The target is glutaredoxin from Acididesulfobacter: MKIIRIFGRSDSKKCNEAIRGLILKRINFKLHNIETDKDAYNEFLRIAGCNAEIPFVIDENNYNIKLDDIKFNEAIF

The starting binder is a nanobody, numbered sequentially along its chain: QVQLQESGGGLVAAGGSLRLSCAASGNTSSIKLYGWYRQAPGKERELVASIIYSGLTVYADSVKGRFTISRDNAKNTVYLAMASLKPEDTAVYYCAATLDEDVVFQLDEDNPGNYWGQGTQVTVSS

The predicted pose of the binder on its target:
């Protein structure tokens, strides 16, 4: 499986739940902290737009994956 | 590179408690995630618990409420406190760590960004 990418913040409950789901499913992912990583923040704005919510999750083709689909064994995988 | 050394395994009666330790050495400041995995005979290695650099913890459903992962950054050591042990908890327990510079959380044993300890046997008698 290709690595998915998640843009989020450490103090976000929704981001933490997404991360837990990925870890439990043993899904390889890359976490981009948009508060501490300026390049990640700028990339997030470019891909998702200035009104996008976090966590923002993309596949290897930069297509957005819905947060509700990240749960164990849902349609993403 | 990091080296991980588990300790604290052994034989314990059902209902008992045990605490595993995983001491990390080497490039420990780069560790983004610690995990405990276990492998019972004839079964695949499975996640038990993880703790990431932010303090977020994750538990497999089978151990939630009975096991606790914790970290002592001063000692570069992660712990797995195991309580209410059952015979089905019998396995070799492995400590794992991920060091990816891009904060990649990869728990698969085949991931080249993960480092593994040698394992410690836990045996729970009925």
């Amino acid at each position: 499986m290709k690595i998915i990418r998640i843009f989020g913040r450490s103090d976000s409950k929704k981001c933490n739940e997404a991360i837990r789901g990925l870890i439990l499913k043993r899904i390889n992912f890359k976490l981009h902290n948009i508060e501490t990583d300026k390049d990640a923040y700028n990339e997030f704005l470019r891909i998702a737009g200035c009104n996008a919510e976090i966590p923002f999750v993309i596949d290897e083709n930069n297509y957005n994956i819905k947060l509700d689909d990240i749960k164990f064994n849902e349609a993403i995988f | 590179q990091v080296q991980l050394q588990e300790s604290g395994g052994g034989l314990v009666a059902a209902g008992g408690s045990l605490r595993l330790s995983c001491a990390a050495s080497g490039n420990t400041s780069s560790i983004k995630l610690y995990g405990w995995y276990r492998q019972a005979p004839g079964k695949e290695r499975e996640l038990v618990a993880s703790i990431i650099y932010s303090g977020l913890t994750v538990y497999a459903d089978s151990v939630k409420g009975r096991f606790t992962i914790s970290r002592d950054n001063a000692k570069n050591t992660v712990y797995l406190a195991m309580a209410s042990l059952k015979p089905e908890d019998t396995a070799v327990y492995y400590c794992a760590a991920t060091l990816d510079e891009d904060v990649v959380f990869q728990l698969d044993e085949d991931n080249p960004g993960n480092y593994w300890g040698q394992g410690t046997q836990v045996t729970v008698s009925s």

Nothing here is measured; all structures and binding effects are computed predictions.

## Step 1: Positions 33 and 53

Problem: The binder's Leu33 grazes target Ile23, and its Tyr53 grazes target Leu31 and Asn33. Do L33V and Y53F weaken predicted binding?

Solution: Yes, greatly, so the starting design remains the incumbent, the best so far. The variant has no reliable pose, so contacts cannot say whether the shorter side chain or the missing hydroxyl matters.

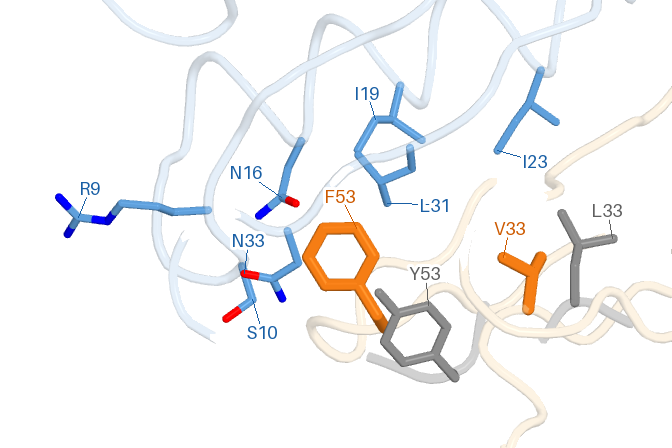
Y53F and L33V near target Ile23, Leu31 and Asn33, with old side chains gray, new ones orange and target residues blue. In every panel, a dashed line is a polar contact in that particular model; some don't hold up in repeat predictions, and the text doesn't count them.

## Step 2: Positions 33, 52 and 56

Problem: The binder's Leu33 and Ile52 brush target Ile23, Ile52 also brushes Ile19, and Leu56 rests against target Asn16, Ile19 and Arg20. Do L33F, I52V and L56F make a better or worse binder?

Solution: A worse one, by prediction, and the incumbent stays. The pose is uncertain; two new rings may be awkward to fit against this helix.

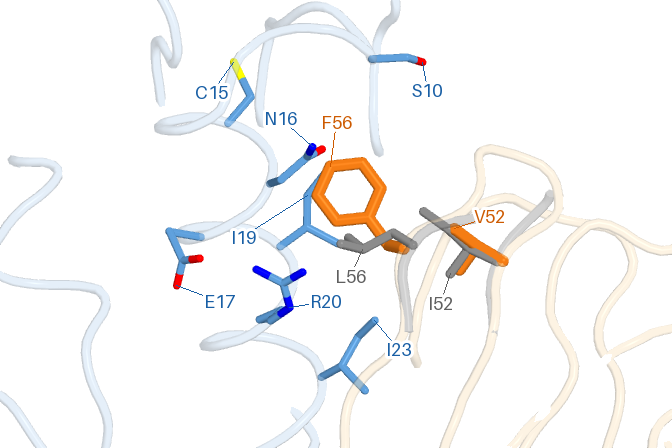
L56F and I52V, overlaid on the earlier pose, near target Asn16, Ile19, Arg20 and Ile23.

## Step 3: Positions 103, 104 and 107

Problem: In the binder's CDR3 loop, Val103 skims target residues 29–31, Val104 lies against target Lys30, and Leu107 skims target Arg26 and Asn28. With V103G, V104I and L107F, would it bind less well?

Solution: No, it is predicted to bind better and becomes the incumbent. Gly103 makes a backbone-to-backbone hydrogen bond with target Leu31, and Ile104 reaches target Ile3 as well as Lys30. Phe107 settles against target Ile23 and residues 26–29, with backbone hydrogen bonds to Arg26 and Asn28.

The binder's Asp108 also gains a hydrogen bond to target Asn28 and its Leu33 sits closer against target Ile23, while its Asp102 leaves target Lys30. Glycine may let the loop approach the strand while the ring fills a partly hydrophobic patch, but no edit is tested alone.

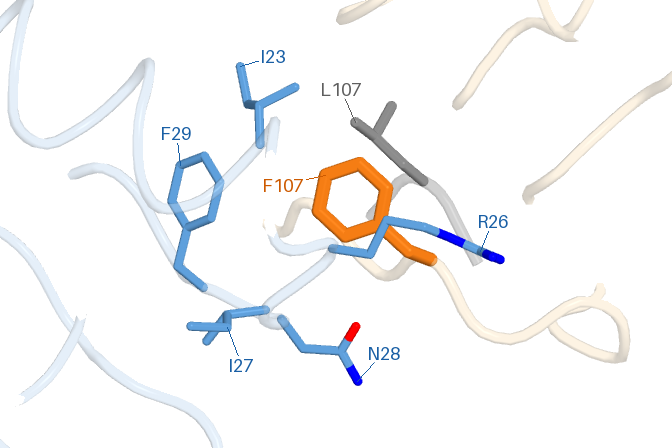
L107F beside target Ile23, Arg26, Ile27, Asn28 and Phe29.

## Step 4: Positions 58 and 106

Problem: The binder's Val58 sits against target Arg20, Ile23 and Leu24, and its Gln106 against target Met1. Is predicted binding weaker with V58T and Q106I?

Solution: Stronger, in fact, and both edits carry forward. Thr58, shaped much like valine, keeps the same neighbours. Ile106 touches target Asn28 as well as Met1, and the binder's Arg45 shows a backbone hydrogen bond to target Arg26. Isoleucine plausibly suits the nonpolar methionine, though either edit could be responsible.

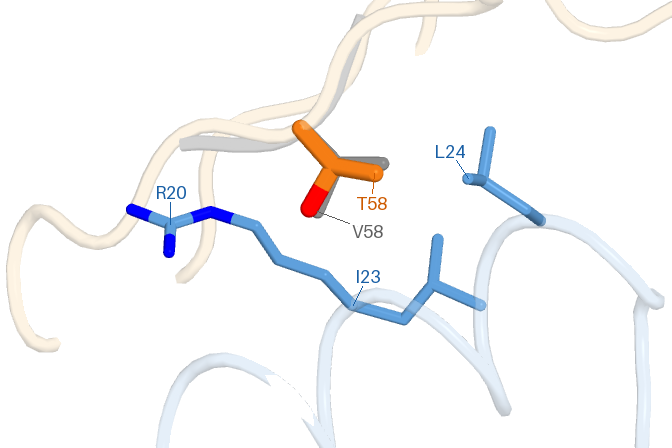
V58T beside target Arg20, Ile23 and Leu24.

## Step 5: Positions 105 and 106

Problem: The binder's Phe105 lies against target Phe29, their backbones hydrogen-bonded, and its Ile106 touches target Met1 and Asn28. Are F105H and I106L for better or worse?

Solution: For worse, in the prediction; the incumbent stands. His105 moves to target Ile3 and Asn28, and Leu106 to target Ile23 and Asn28. The binder's Ile104 takes over the bond to Phe29, and its Gly103 loses target Leu31. The loop appears to slip one residue along the strand.

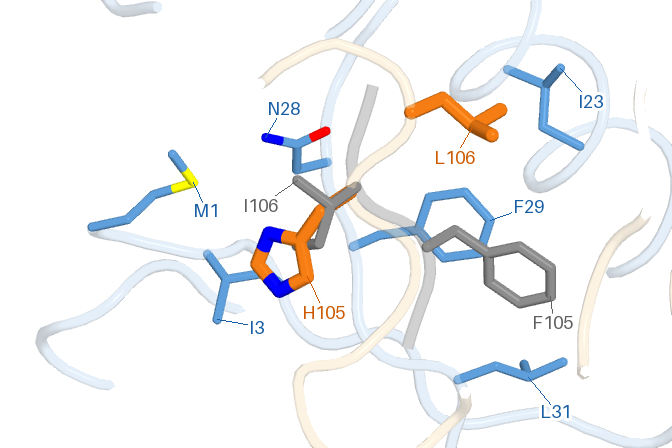
F105H and I106L near target Met1, Ile3, Ile23, Asn28 and Phe29.

## Step 6: Positions 105 and 108

Problem: The binder's Phe105 pairs with target Phe29, and its Asp108 hydrogen-bonds to target Asn28. Would F105W with D108L bind less well?

Solution: Yes, the prediction is lower, and neither edit is kept. Trp105 preserves the pairing, but Leu108 only grazes Asn28, and the binder's Phe107 loses target Ile27. Leucine's side chain cannot hydrogen-bond, which may account for part of the drop.

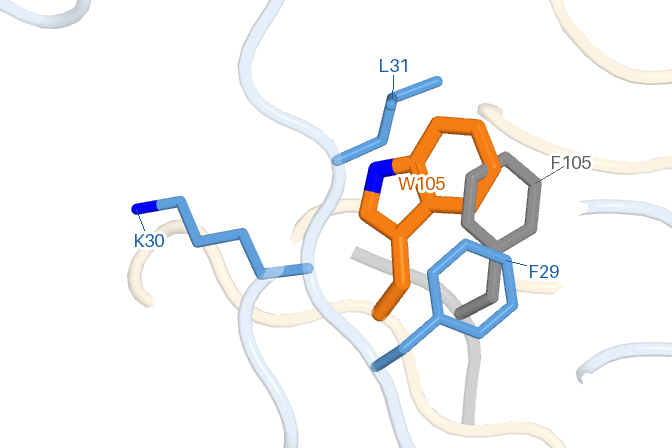
F105W beside target Phe29, Lys30 and Leu31.

## Step 7: Positions 59 and 113

Problem: The binder's Tyr59 brushes target Leu24, and its Gly113 has no lasting target contact. Do Y59L and G113N give a weaker binder?

Solution: No, a stronger one by prediction, and it becomes the incumbent. Leu59 still only brushes Leu24 and Asn113 makes no lasting contact, so the contacts do not explain the gain.

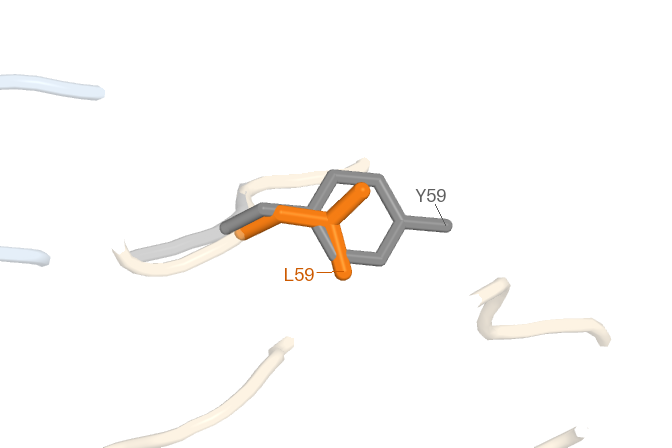
Y59L, with no target residue close enough to draw.

## Step 8: Positions 54, 101 and 105

Problem: The binder's Ser54 and Glu101 have no steady target partner, while its Phe105 pairs with target Phe29. Do S54N, E101S and F105H help or hurt?

Solution: They hurt predicted binding badly, and the incumbent stays. Asn54 grazes target Ser10 and Leu31, Ser101 remains free, and His105 moves to target Ile3 and Asn28. The binder's Ile104 again takes Phe29 and its Gly103 loses Leu31, suggesting the same slip.

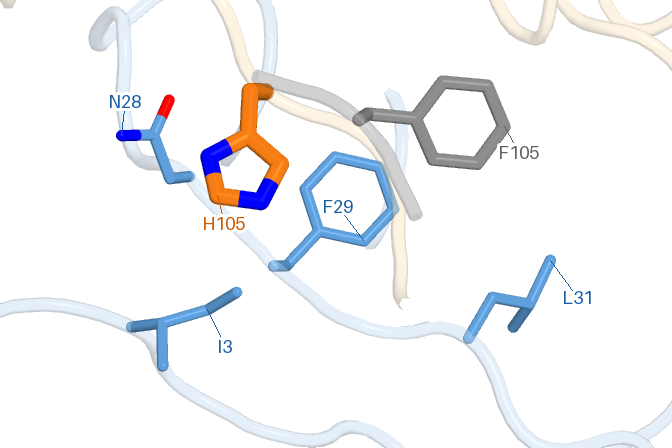
F105H near target Ile3, Asn28, Phe29 and Leu31.

## Step 9: Positions 32, 54 and 105

Problem: The binder's Lys32 and Ser54 lack steady target contacts, and its Phe105 meets target Phe29. Would K32N, S54N and F105H bind less well than the incumbent?

Solution: Yes, far less well by prediction, so they are dropped. Asn32 stays free, Asn54 skims target Ser10, and His105 only skims Phe29. The backbone bonds to target Phe29 and Leu31 both vanish. Smaller, more polar histidine may anchor the loop poorly.

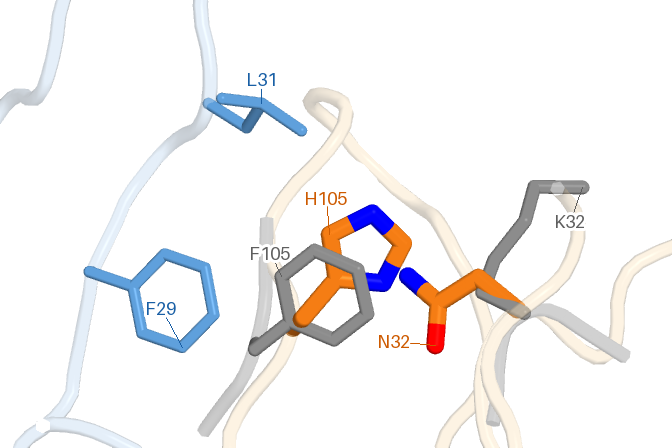
F105H and K32N, with target Phe29 and Leu31.

## Step 10: Positions 52 and 107

Problem: The binder's Ile52 brushes target Ile19 and Ile23. Its Phe107 covers target Ile23, Arg26, Ile27 and Phe29, with a backbone hydrogen bond to Asn28. Do I52L and F107N weaken predicted binding?

Solution: Yes, sharply; the incumbent holds. Leu52 brushes target Ile19 and Leu31, while Asn107 merely grazes target Arg26. The loop slips even with the binder's Phe105 present, suggesting that the ring at 107 also helps align it.

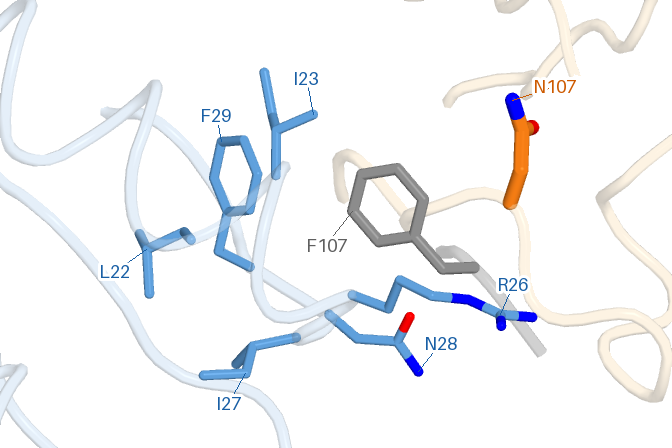
F107N near target Ile23, Arg26, Ile27, Asn28 and Phe29.

## Step 11: Positions 101 and 105

Problem: The binder's Glu101 has no steady partner, and its Phe105 pairs with target Phe29. Is the design better or worse with E101S and F105H?

Solution: Much worse, as modelled, and it is set aside. Ser101 makes no lasting contact, His105 lies against target Asn28, and the loop slips. The drop seen in step 8 therefore does not require S54N.

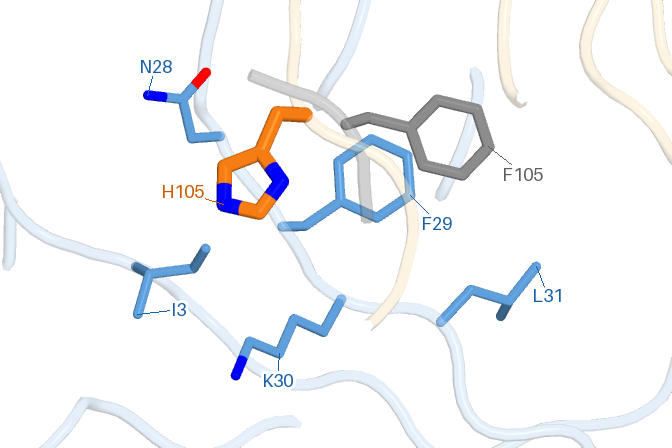
F105H near target Ile3, Asn28, Phe29 and Lys30.

## Step 12: Positions 106 and 107

Problem: The binder's Ile106 touches target Met1 and Asn28, and its Phe107 covers the patch around target Ile23. Would I106L with F107N bind less well?

Solution: Yes, predicted binding falls steeply, and the incumbent remains. Leu106 swings to target Ile23 and Arg26, while Asn107 retains only target Arg26 and the backbone bond to Asn28. The loop slips again. A small polar amide seems a poor substitute for the ring.

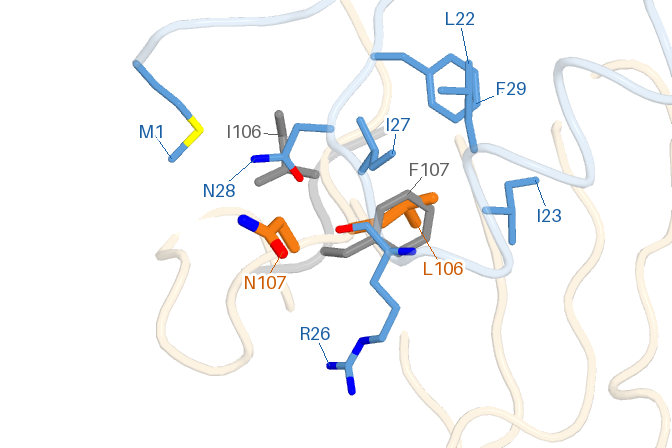
F107N and I106L near target Met1, Ile23, Arg26 and Asn28.

## Step 13: Positions 34 and 105

Problem: The binder's Tyr34 makes no steady target contact, whereas its Phe105 pairs with target Phe29. Do Y34V and F105H make it weaker?

Solution: Yes, far weaker in the prediction, and neither is kept. Val34 has no partner either, His105 turns to target Ile3, and the binder's Ile104 takes Phe29. F105H is never tested alone, but its poor showing with varied companions points to the histidine.

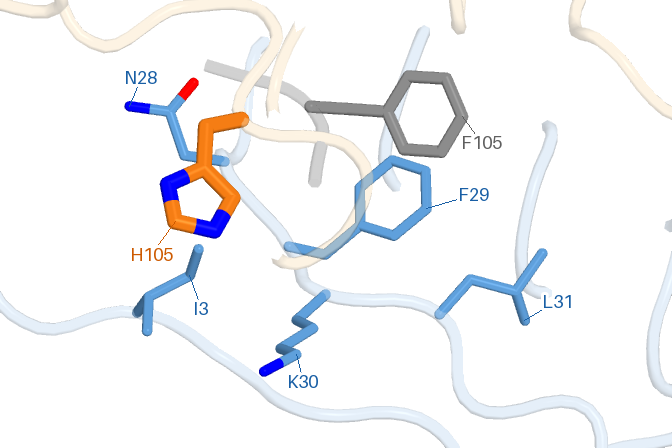
F105H near target Ile3, Asn28, Phe29 and Leu31.

## Step 14: Positions 105 and 106

Problem: The binder's Phe105 meets target Phe29, and its Ile106 meets target Met1 and Asn28. Are F105W and I106L better or worse?

Solution: Far worse, by prediction; the incumbent stays. Trp105 moves to target Ile3, Leu106 loses steady contact, and the binder's Gly103 and Asp108 lose their hydrogen bonds. Tryptophan keeps the pairing in step 6, so bulk alone is an unlikely explanation; Ile106 may help seat the loop.

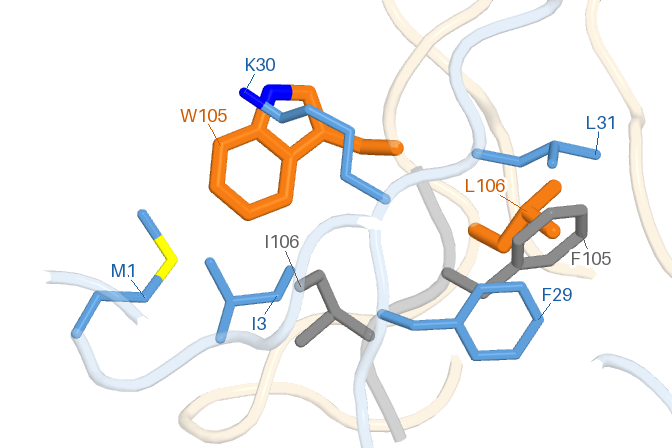
F105W and I106L, with the old binder overlaid on the new pose, near target Met1, Ile3 and Phe29.

## Step 15: Positions 59, 103 and 105

Problem: The binder's Leu59 brushes target Leu24, while its Gly103 and Phe105 bond to the backbones of target Leu31 and Phe29. Would L59P, G103S and F105L bind less well?

Solution: Yes, much less well as computed, and all are discarded. Pro59 still brushes Leu24, Ser103 only skims target Ile3, Phe29 and Lys30, and Leu105 shifts to target Asn28. Both backbone bonds disappear, perhaps because 103 gains a side chain or 105 loses its ring.

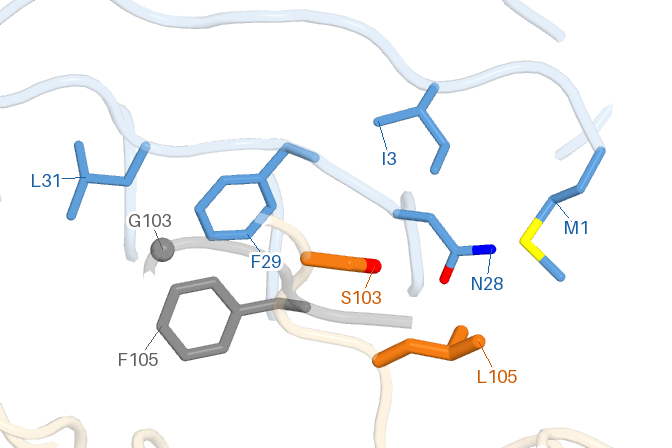
F105L and G103S near target Ile3, Asn28, Phe29 and Leu31.

## Step 16: Positions 56, 103 and 105

Problem: The binder's Leu56 rests against target Asn16, Ile19 and Arg20, and its Gly103 and Phe105 pair with the target's strand. Do L56K, G103W and F105I weaken predicted binding?

Solution: Yes, severely, and the incumbent is unchanged. No dependable pose emerges. Lysine near target Arg20 could be repelled, and tryptophan could crowd the strand, but both are conjecture.

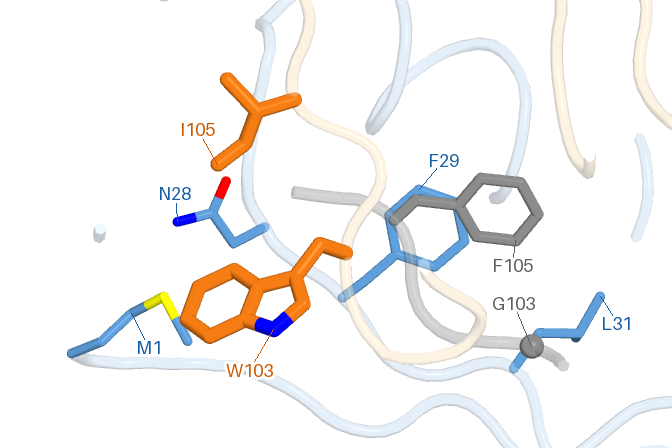
G103W and F105I, overlaid on the earlier pose, near target Met1, Asn28, Phe29 and Leu31.

## What the target wants

The best design comes from step 7 and carries V58T, Y59L, V103G, V104I, Q106I, L107F and G113N. It is predicted to bind far better than the start, with moderate confidence in its interface.

Its sequence is: QVQLQESGGGLVAAGGSLRLSCAASGNTSSIKLYGWYRQAPGKERELVASIIYSGLTTLADSVKGRFTISRDNAKNTVYLAMASLKPEDTAVYYCAATLDEDGIFIFDEDNPNNYWGQGTQVTVSS

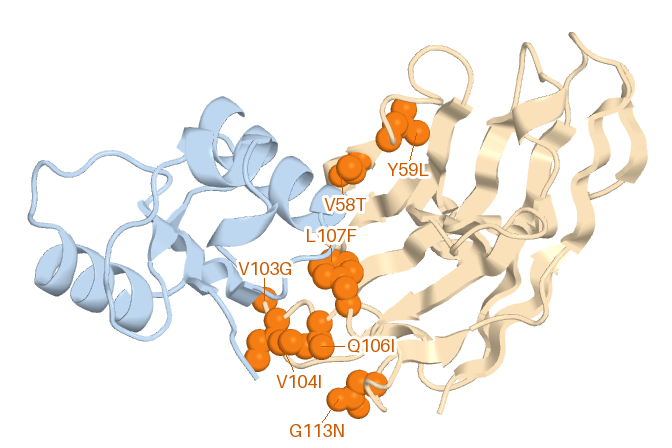
The final complex, with the target pale blue, the binder pale orange and changed side chains as orange spheres.

The predictions favor a CDR3 aligned with the target's strand, with binder Gly103 bonded to the backbone of Leu31 and binder Phe105 to that of Phe29. They favor isoleucines at 104 and 106 against target Lys30 and Met1, a phenylalanine at 107 over target Ile23, Ile27 and Phe29, and a hydrogen-bonding aspartate at 108 for target Asn28.

On the target's helix, the favored design sets Leu47, Leu56 and Thr58 against the face formed by Asn16, Ile19, Arg20, Ile23 and Leu24. Its Thr57 and Arg45 add backbone hydrogen bonds to target Arg20 and Arg26.

The predictions argue against replacing either phenylalanine, adding a side chain at 103, putting leucine at 106 or 108, or placing a ring or positive charge at 56. Every edit comes with others, so these preferences are inferences from combinations.